Mutational analysis of a minibinder designed against HypA

The surface covered by the binder consisted of a helix near the N terminus and a neighbouring C-terminal strand of the hydrogenase maturation factor HypA from Eubacteriales. The 75-residue minibinder paired its first two strands with the target strand through backbone hydrogen bonds and laid its second helix against the target helix. All structures and binding effects described here were inferred by computation, not observed in experiments.

Target sequence: MHEVSIMESTMNIISEKARENDLKVISKITIKIGELSGVMPDALTFAFNSLSRGTIAEGAEFLIERVDATAMCDECGIIFEIDHFNKLCPKCNKFSANILSGYELYVNTIEGE

Starting binder sequence: RRRRLRERVRLTPDGIYVETDDPERARRAARRLRPLLPRRVSIVRRDGEPFLFIPKGTSRATIRRAKALYREAVQ

Each round introduced a mutation into the baseline, the best design up to that point, and was judged against it.

1. R6Y, in the binder's first strand, was predicted to be neutral. Arg6 had only grazed target Lys17, Asn108 and Thr109, whereas the tyrosine rested against Thr109. The closer contact brought no evident gain, suggesting that this side chain was peripheral to the interface. Arg6 was retained.

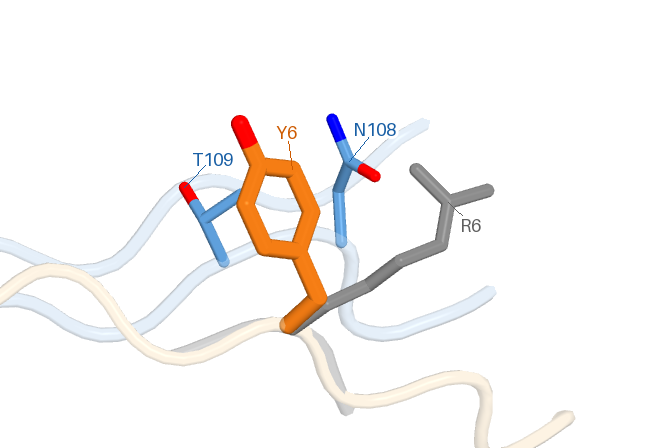
R6Y beside target Asn108 and Thr109, with the old side chain in gray, the new one in orange and target residues in blue. These views use one predicted model apiece and draw its polar contacts as dashes; the text goes by what most predictions agree on, which may be fewer bonds.

2. L11H, in the binder's second strand, was predicted to be severely damaging. Leu11 had nestled among target Ile6, Leu105, Tyr106 and Val107, with a backbone hydrogen bond to Leu105. With histidine, the binder could not be placed reliably on the target. A polar ring was probably a poor match for this largely hydrophobic patch between helix and strand, and Leu11 was kept.

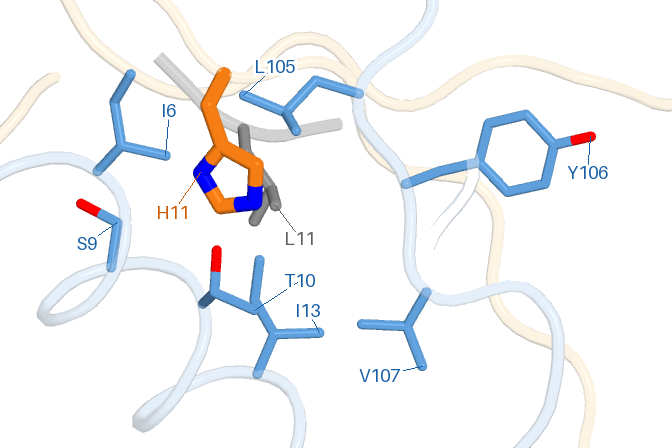
L11H among target Ile6, Ser9, Thr10, Ile13, Leu105, Tyr106 and Val107.

3. With R64Q, in the binder's second helix, predicted binding was weaker. Arg64 had lain against target Glu16 and Arg19, forming a salt bridge with the former while close to the like charge of the latter. The glutamine variant gave no dependable model of the complex. Losing the salt bridge may have outweighed any relief of repulsion. The baseline was unchanged.

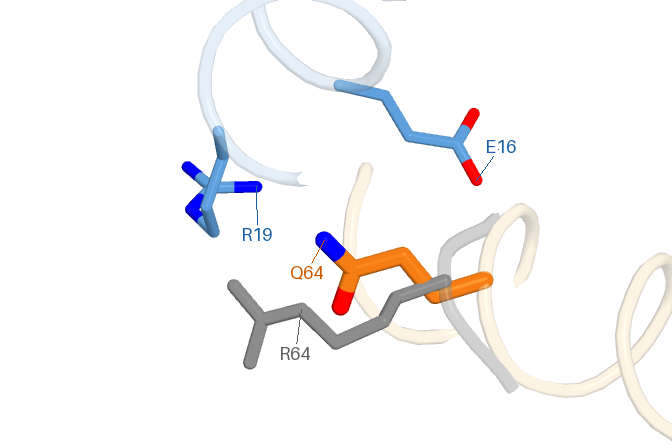
R64Q with target Glu16 and Arg19.

4. R3Q, in the binder's first strand, was predicted to be tolerated. Like arginine, glutamine touched target Leu23, hydrogen-bonded to the backbone of Asn21 and paired through its main chain with Gly112. Only the bond to the target's Asn21 side chain disappeared, and it appeared dispensable. The mutation was not adopted.

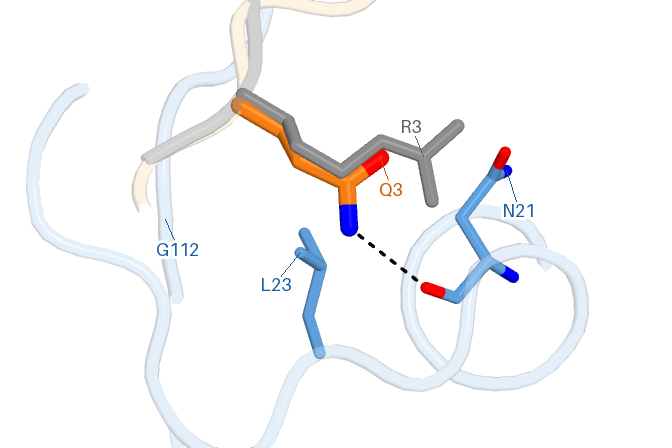
R3Q near target Asn21, Leu23 and Gly112.

5. K67L, in the binder's second helix, was predicted to be highly beneficial. Lys67 had contacted target Ile13 and formed a salt bridge with Glu20; leucine kept only the Ile13 contact. Elsewhere, binder Arg3, Leu5 and Glu7 lost interactions with target Asn21, Lys17 and Val107, respectively, so the contacts alone did not explain the gain. Plausibly, a compact nonpolar side chain was easier to bury beside isoleucine than a charged one, which must shed bound water. K67L entered the baseline.

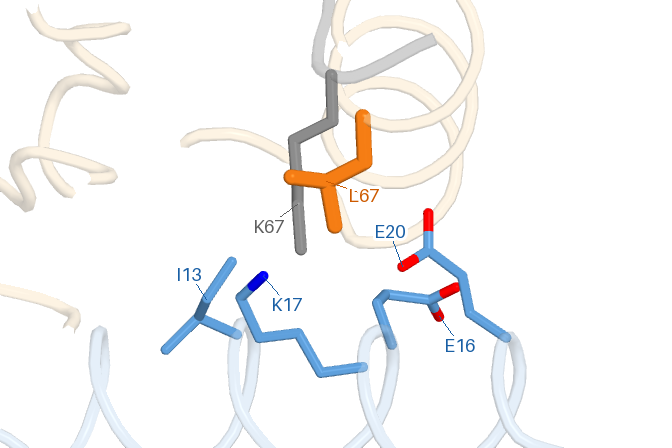
K67L with target Ile13, Glu16, Lys17 and Glu20.

6. K56L, in a binder loop, left predicted binding about the same. Lys56 had skimmed target Ser5 and Ser9, whereas leucine reached Ile6. Binder Arg10 and Ile54 gained contacts with target Tyr106 and Ile13, and the backbone of binder Gly57 bonded to target Ser9. However, binder Leu11, Pro13 and Leu67 parted from target Val107, His2 and Ile13, respectively. Gains and losses may have cancelled, and Lys56 stayed in the baseline.

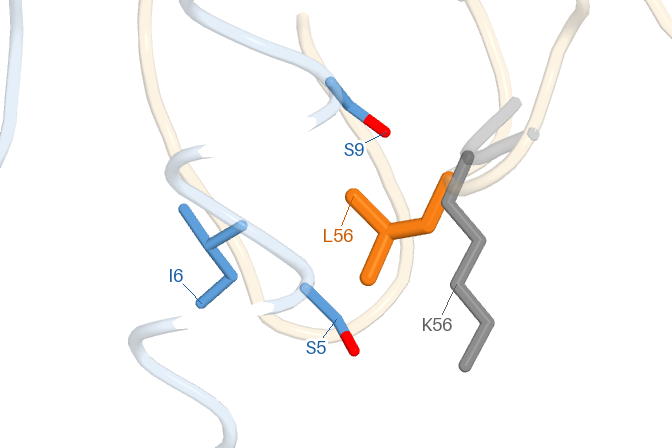
K56L beside target Ser5, Ile6 and Ser9.

7. R10E, in the binder's second strand, was predicted to be harmful. Both side chains made only glancing contact with target Leu105 and Tyr106, although binder Arg60 no longer rested against target Glu16. The local contacts offered no explanation; charge reversal might have acted at longer range on a target surface bearing several glutamates. Arg10 was kept.

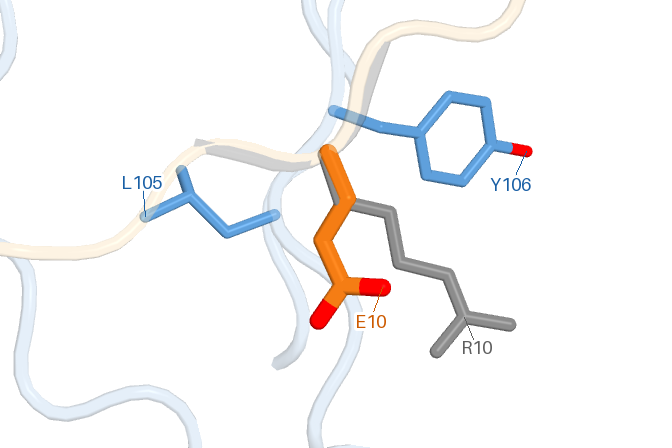
R10E near target Leu105 and Tyr106.

8. I16D, in the binder's third strand, was predicted to be deleterious. Aspartate preserved the isoleucine's contact with target Ile13 and added hydrogen bonds to target Ser9 and Thr10. Meanwhile, binder Leu11, Pro13 and Arg60 lost packing against target Tyr106, His2 and Glu16, respectively. The new bonds probably failed to repay the cost of removing a carboxylate from water next to a hydrophobic residue. The mutation was discarded.

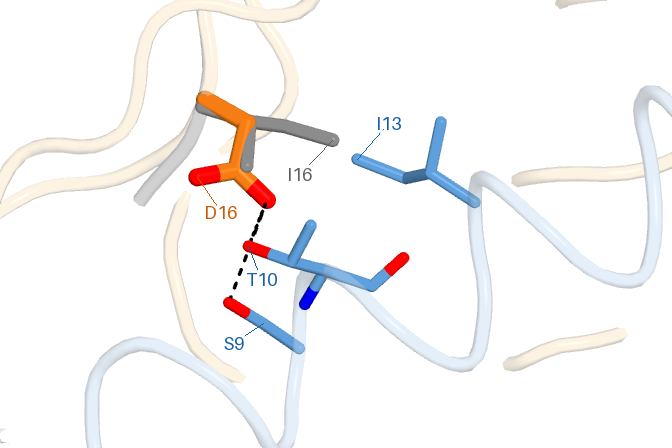
I16D with target Ser9, Thr10 and Ile13.

9. With V9L, in the binder's second strand, predicted binding was stronger. Val9 had touched target Ile13, Lys17 and Val107. Leucine gave up Lys17 but kept the hydrophobic partners and the backbone bond to Val107. Binder Ile54 and Ile63 also closed in on target Ile13, while binder Leu67 moved from there to target Lys17. The longer side chain seemed to support a fuller hydrophobic cluster around Ile13. V9L was carried forward with K67L.

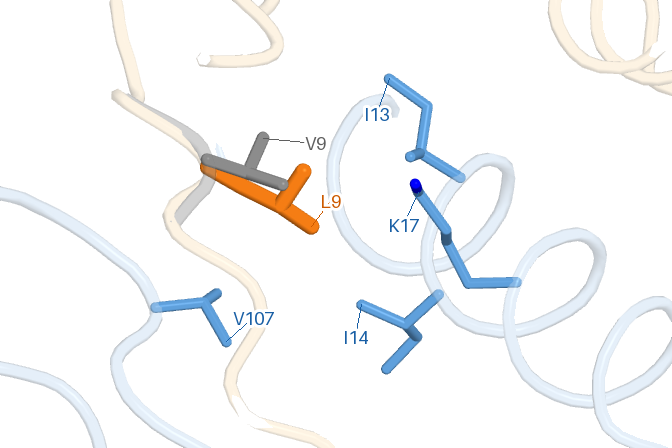
V9L among target Ile13, Ile14, Lys17 and Val107.

10. L67Y, in the binder's second helix, was predicted to be strongly deleterious. Leu67 had leaned on target Lys17, whereas tyrosine met Ile13 and Glu20. Binder Leu5 gained contact with target Lys17, but binder Glu7 lost its packing there and its backbone bond to target Asn108, and binder Leu11 separated from target Tyr106. The bulky ring may have displaced the binder enough to strain the strand pairing. Leu67 was retained.

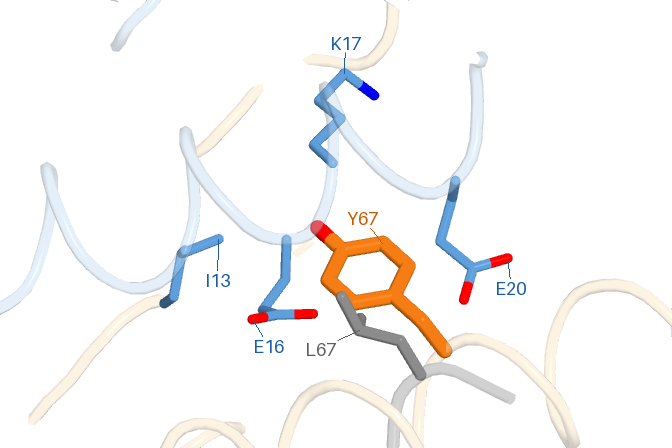
L67Y with target Ile13, Glu16, Lys17 and Glu20.

11. R2K, in the binder's N-terminal loop, was predicted to be harmless. Arginine had brushed target Glu111, Gly112 and Glu113, and lysine settled against Glu113. Both placed a positive charge near the target's acidic C terminus, which may have made them interchangeable. The baseline kept Arg2.

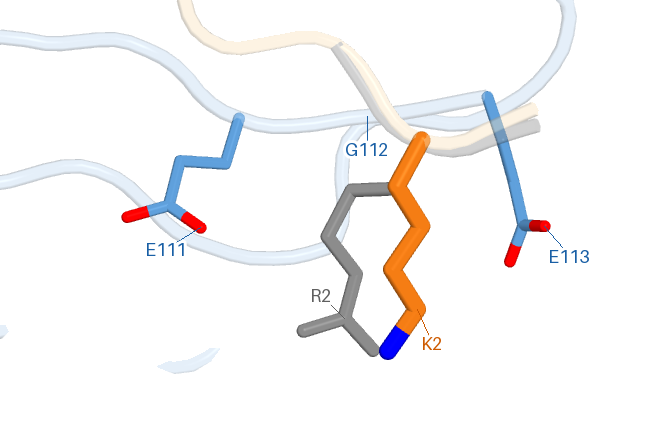
R2K beside target Glu111, Gly112 and Glu113.

12. With L9Q, in the binder's second strand, predicted binding was much weaker. Leu9 had spanned target Ile13 and Val107, and no trustworthy bound arrangement emerged with glutamine. Since valine and leucine were both accommodated, the likely cause was a polar amide in a site suited to hydrocarbon. Leu9 remained.

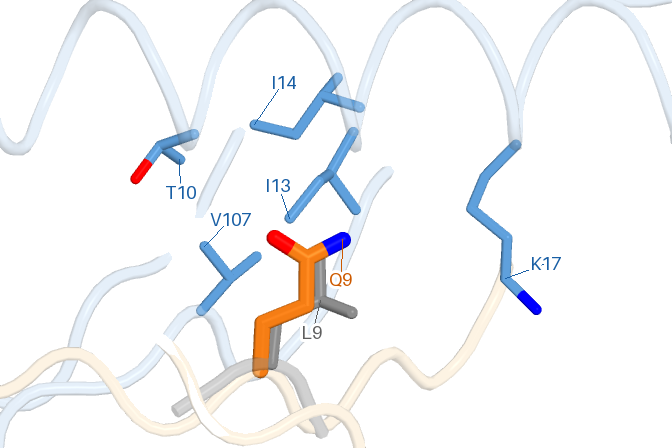
L9Q among target Thr10, Ile13, Ile14, Lys17 and Val107.

13. R60L, in the binder's second helix, was predicted to be neutral. Arg60 had lain along target Asn12 and Glu16, forming a salt bridge with the latter, whereas leucine scarcely reached Asn12. Binder Ile63 and Leu67 also lost contact with target Glu16 and Lys17, respectively. The bridge appeared expendable, perhaps because binder Arg64 could engage the same glutamate. The baseline did not change.

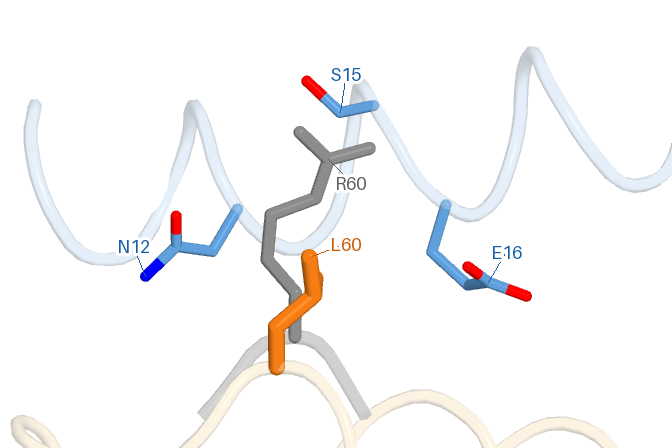
R60L near target Asn12, Ser15 and Glu16.

14. R3L, in the binder's first strand, was predicted to be tolerated. Arg3 had touched target Leu23 and bonded to the backbones of Asn21 and Gly112. Leucine instead sat against target Asn21 and Ile110 and paired with the Ile110 backbone, leaving Gly112 to binder Arg1. Binder Arg2 replaced Arg4 against target Glu111, with loss of the Arg4 salt bridge, and binder Leu5 exchanged target Asn21 for Val107. The strand had apparently slipped into another, similarly favorable register. Arg3 was kept.

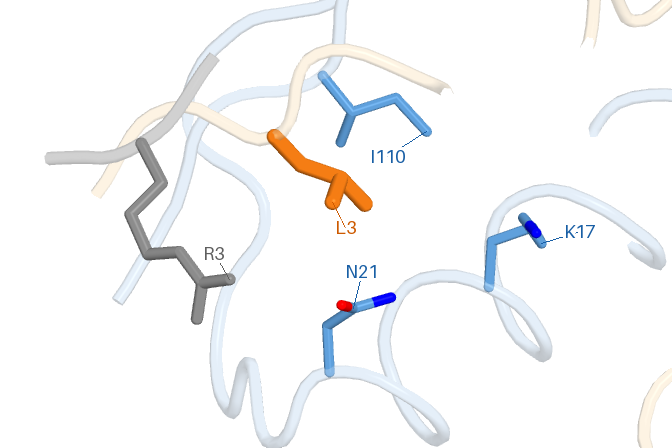
R3L with target Lys17, Asn21 and Ile110, the old binder superimposed on the new pose.

15. K56L, the binder loop mutation of round 6, was predicted to be advantageous on the current baseline. Leucine again replaced faint contacts at target Ser5 and Ser9 with packing against Ile6, and binder Gly57 again bonded to target Ser9. Binder Leu11, Pro13 and Ile16 lost contact with target Tyr106, Ile6 and Ser9, respectively, but Leu11 now held on to target Val107. The two baselines differed only by V9L, so binder Leu9 may have let the loop engage at less cost to the hydrophobic core. K56L was adopted.

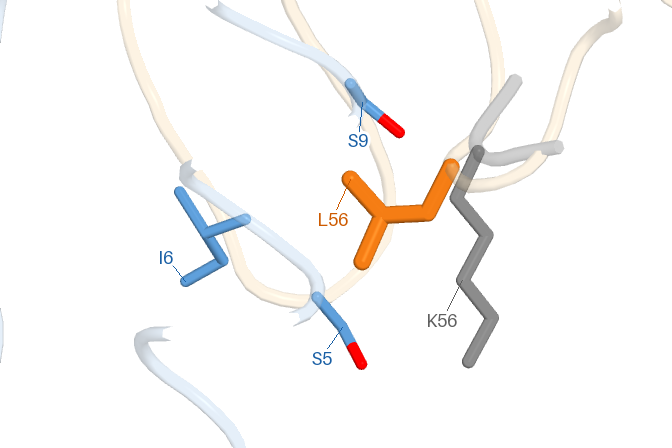
K56L beside target Ser5, Ile6 and Ser9.

16. L9Q, repeated in the binder's second strand with Leu56 present, was predicted to be severely harmful. Leu9 had contacted target Ile13 and Val107 and paired with the Val107 backbone, while the glutamine variant again could not be positioned with confidence. The added loop contact apparently could not compensate for a polar residue here, and the baseline stood.

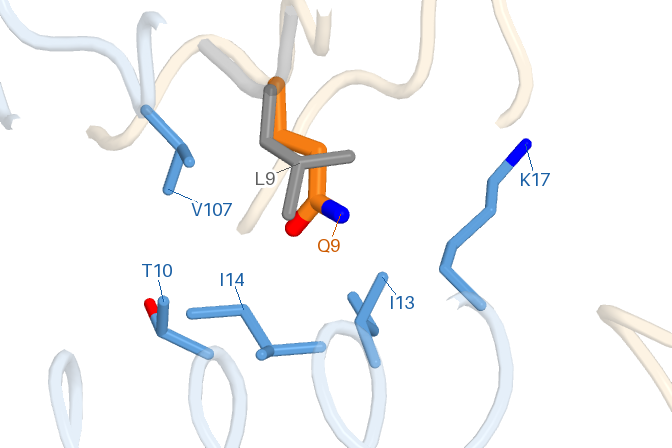
L9Q among target Thr10, Ile13, Ile14, Lys17 and Val107.

The best design overall was V9L/K56L/K67L. Its interface was modelled with confidence, and its predicted binding was much stronger than that of the starting binder.

Final binder sequence: RRRRLRERLRLTPDGIYVETDDPERARRAARRLRPLLPRRVSIVRRDGEPFLFIPLGTSRATIRRALALYREAVQ

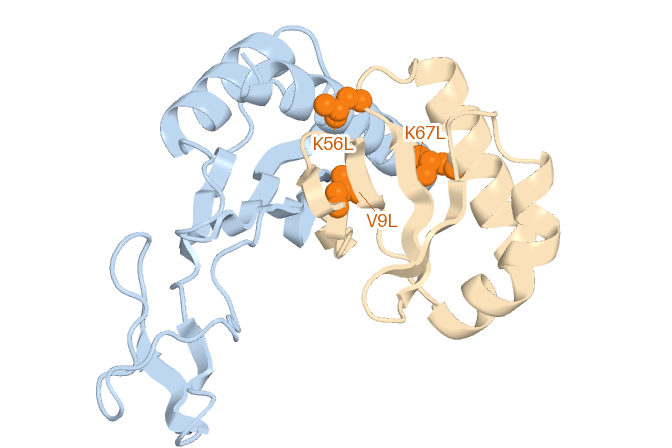
The final complex, with the target in pale blue, the binder in pale orange and the V9L/K56L/K67L side chains as orange spheres.

Overall, the predictions favored a binder that paired its backbone with the target strand from Leu105 to Gly112 and covered target Ile6, Ile13, Leu105 and Val107 with aliphatic side chains. Among the residues tried, leucine was preferred at binder positions 9, 11 and 67, and isoleucine at 16; leucine at 56 helped once Leu9 was present. Arginine was favored at binder position 64, opposite target Glu16, and for less clear reasons at 10, whereas positions 2, 3, 6 and 60 accepted the substitutions tested. The binder changes that the predictions disfavored were polar or charged residues at 9, 11 and 16, even where new hydrogen bonds formed, a bulky aromatic ring at 67, loss of the positive charge at 64 and its reversal at 10.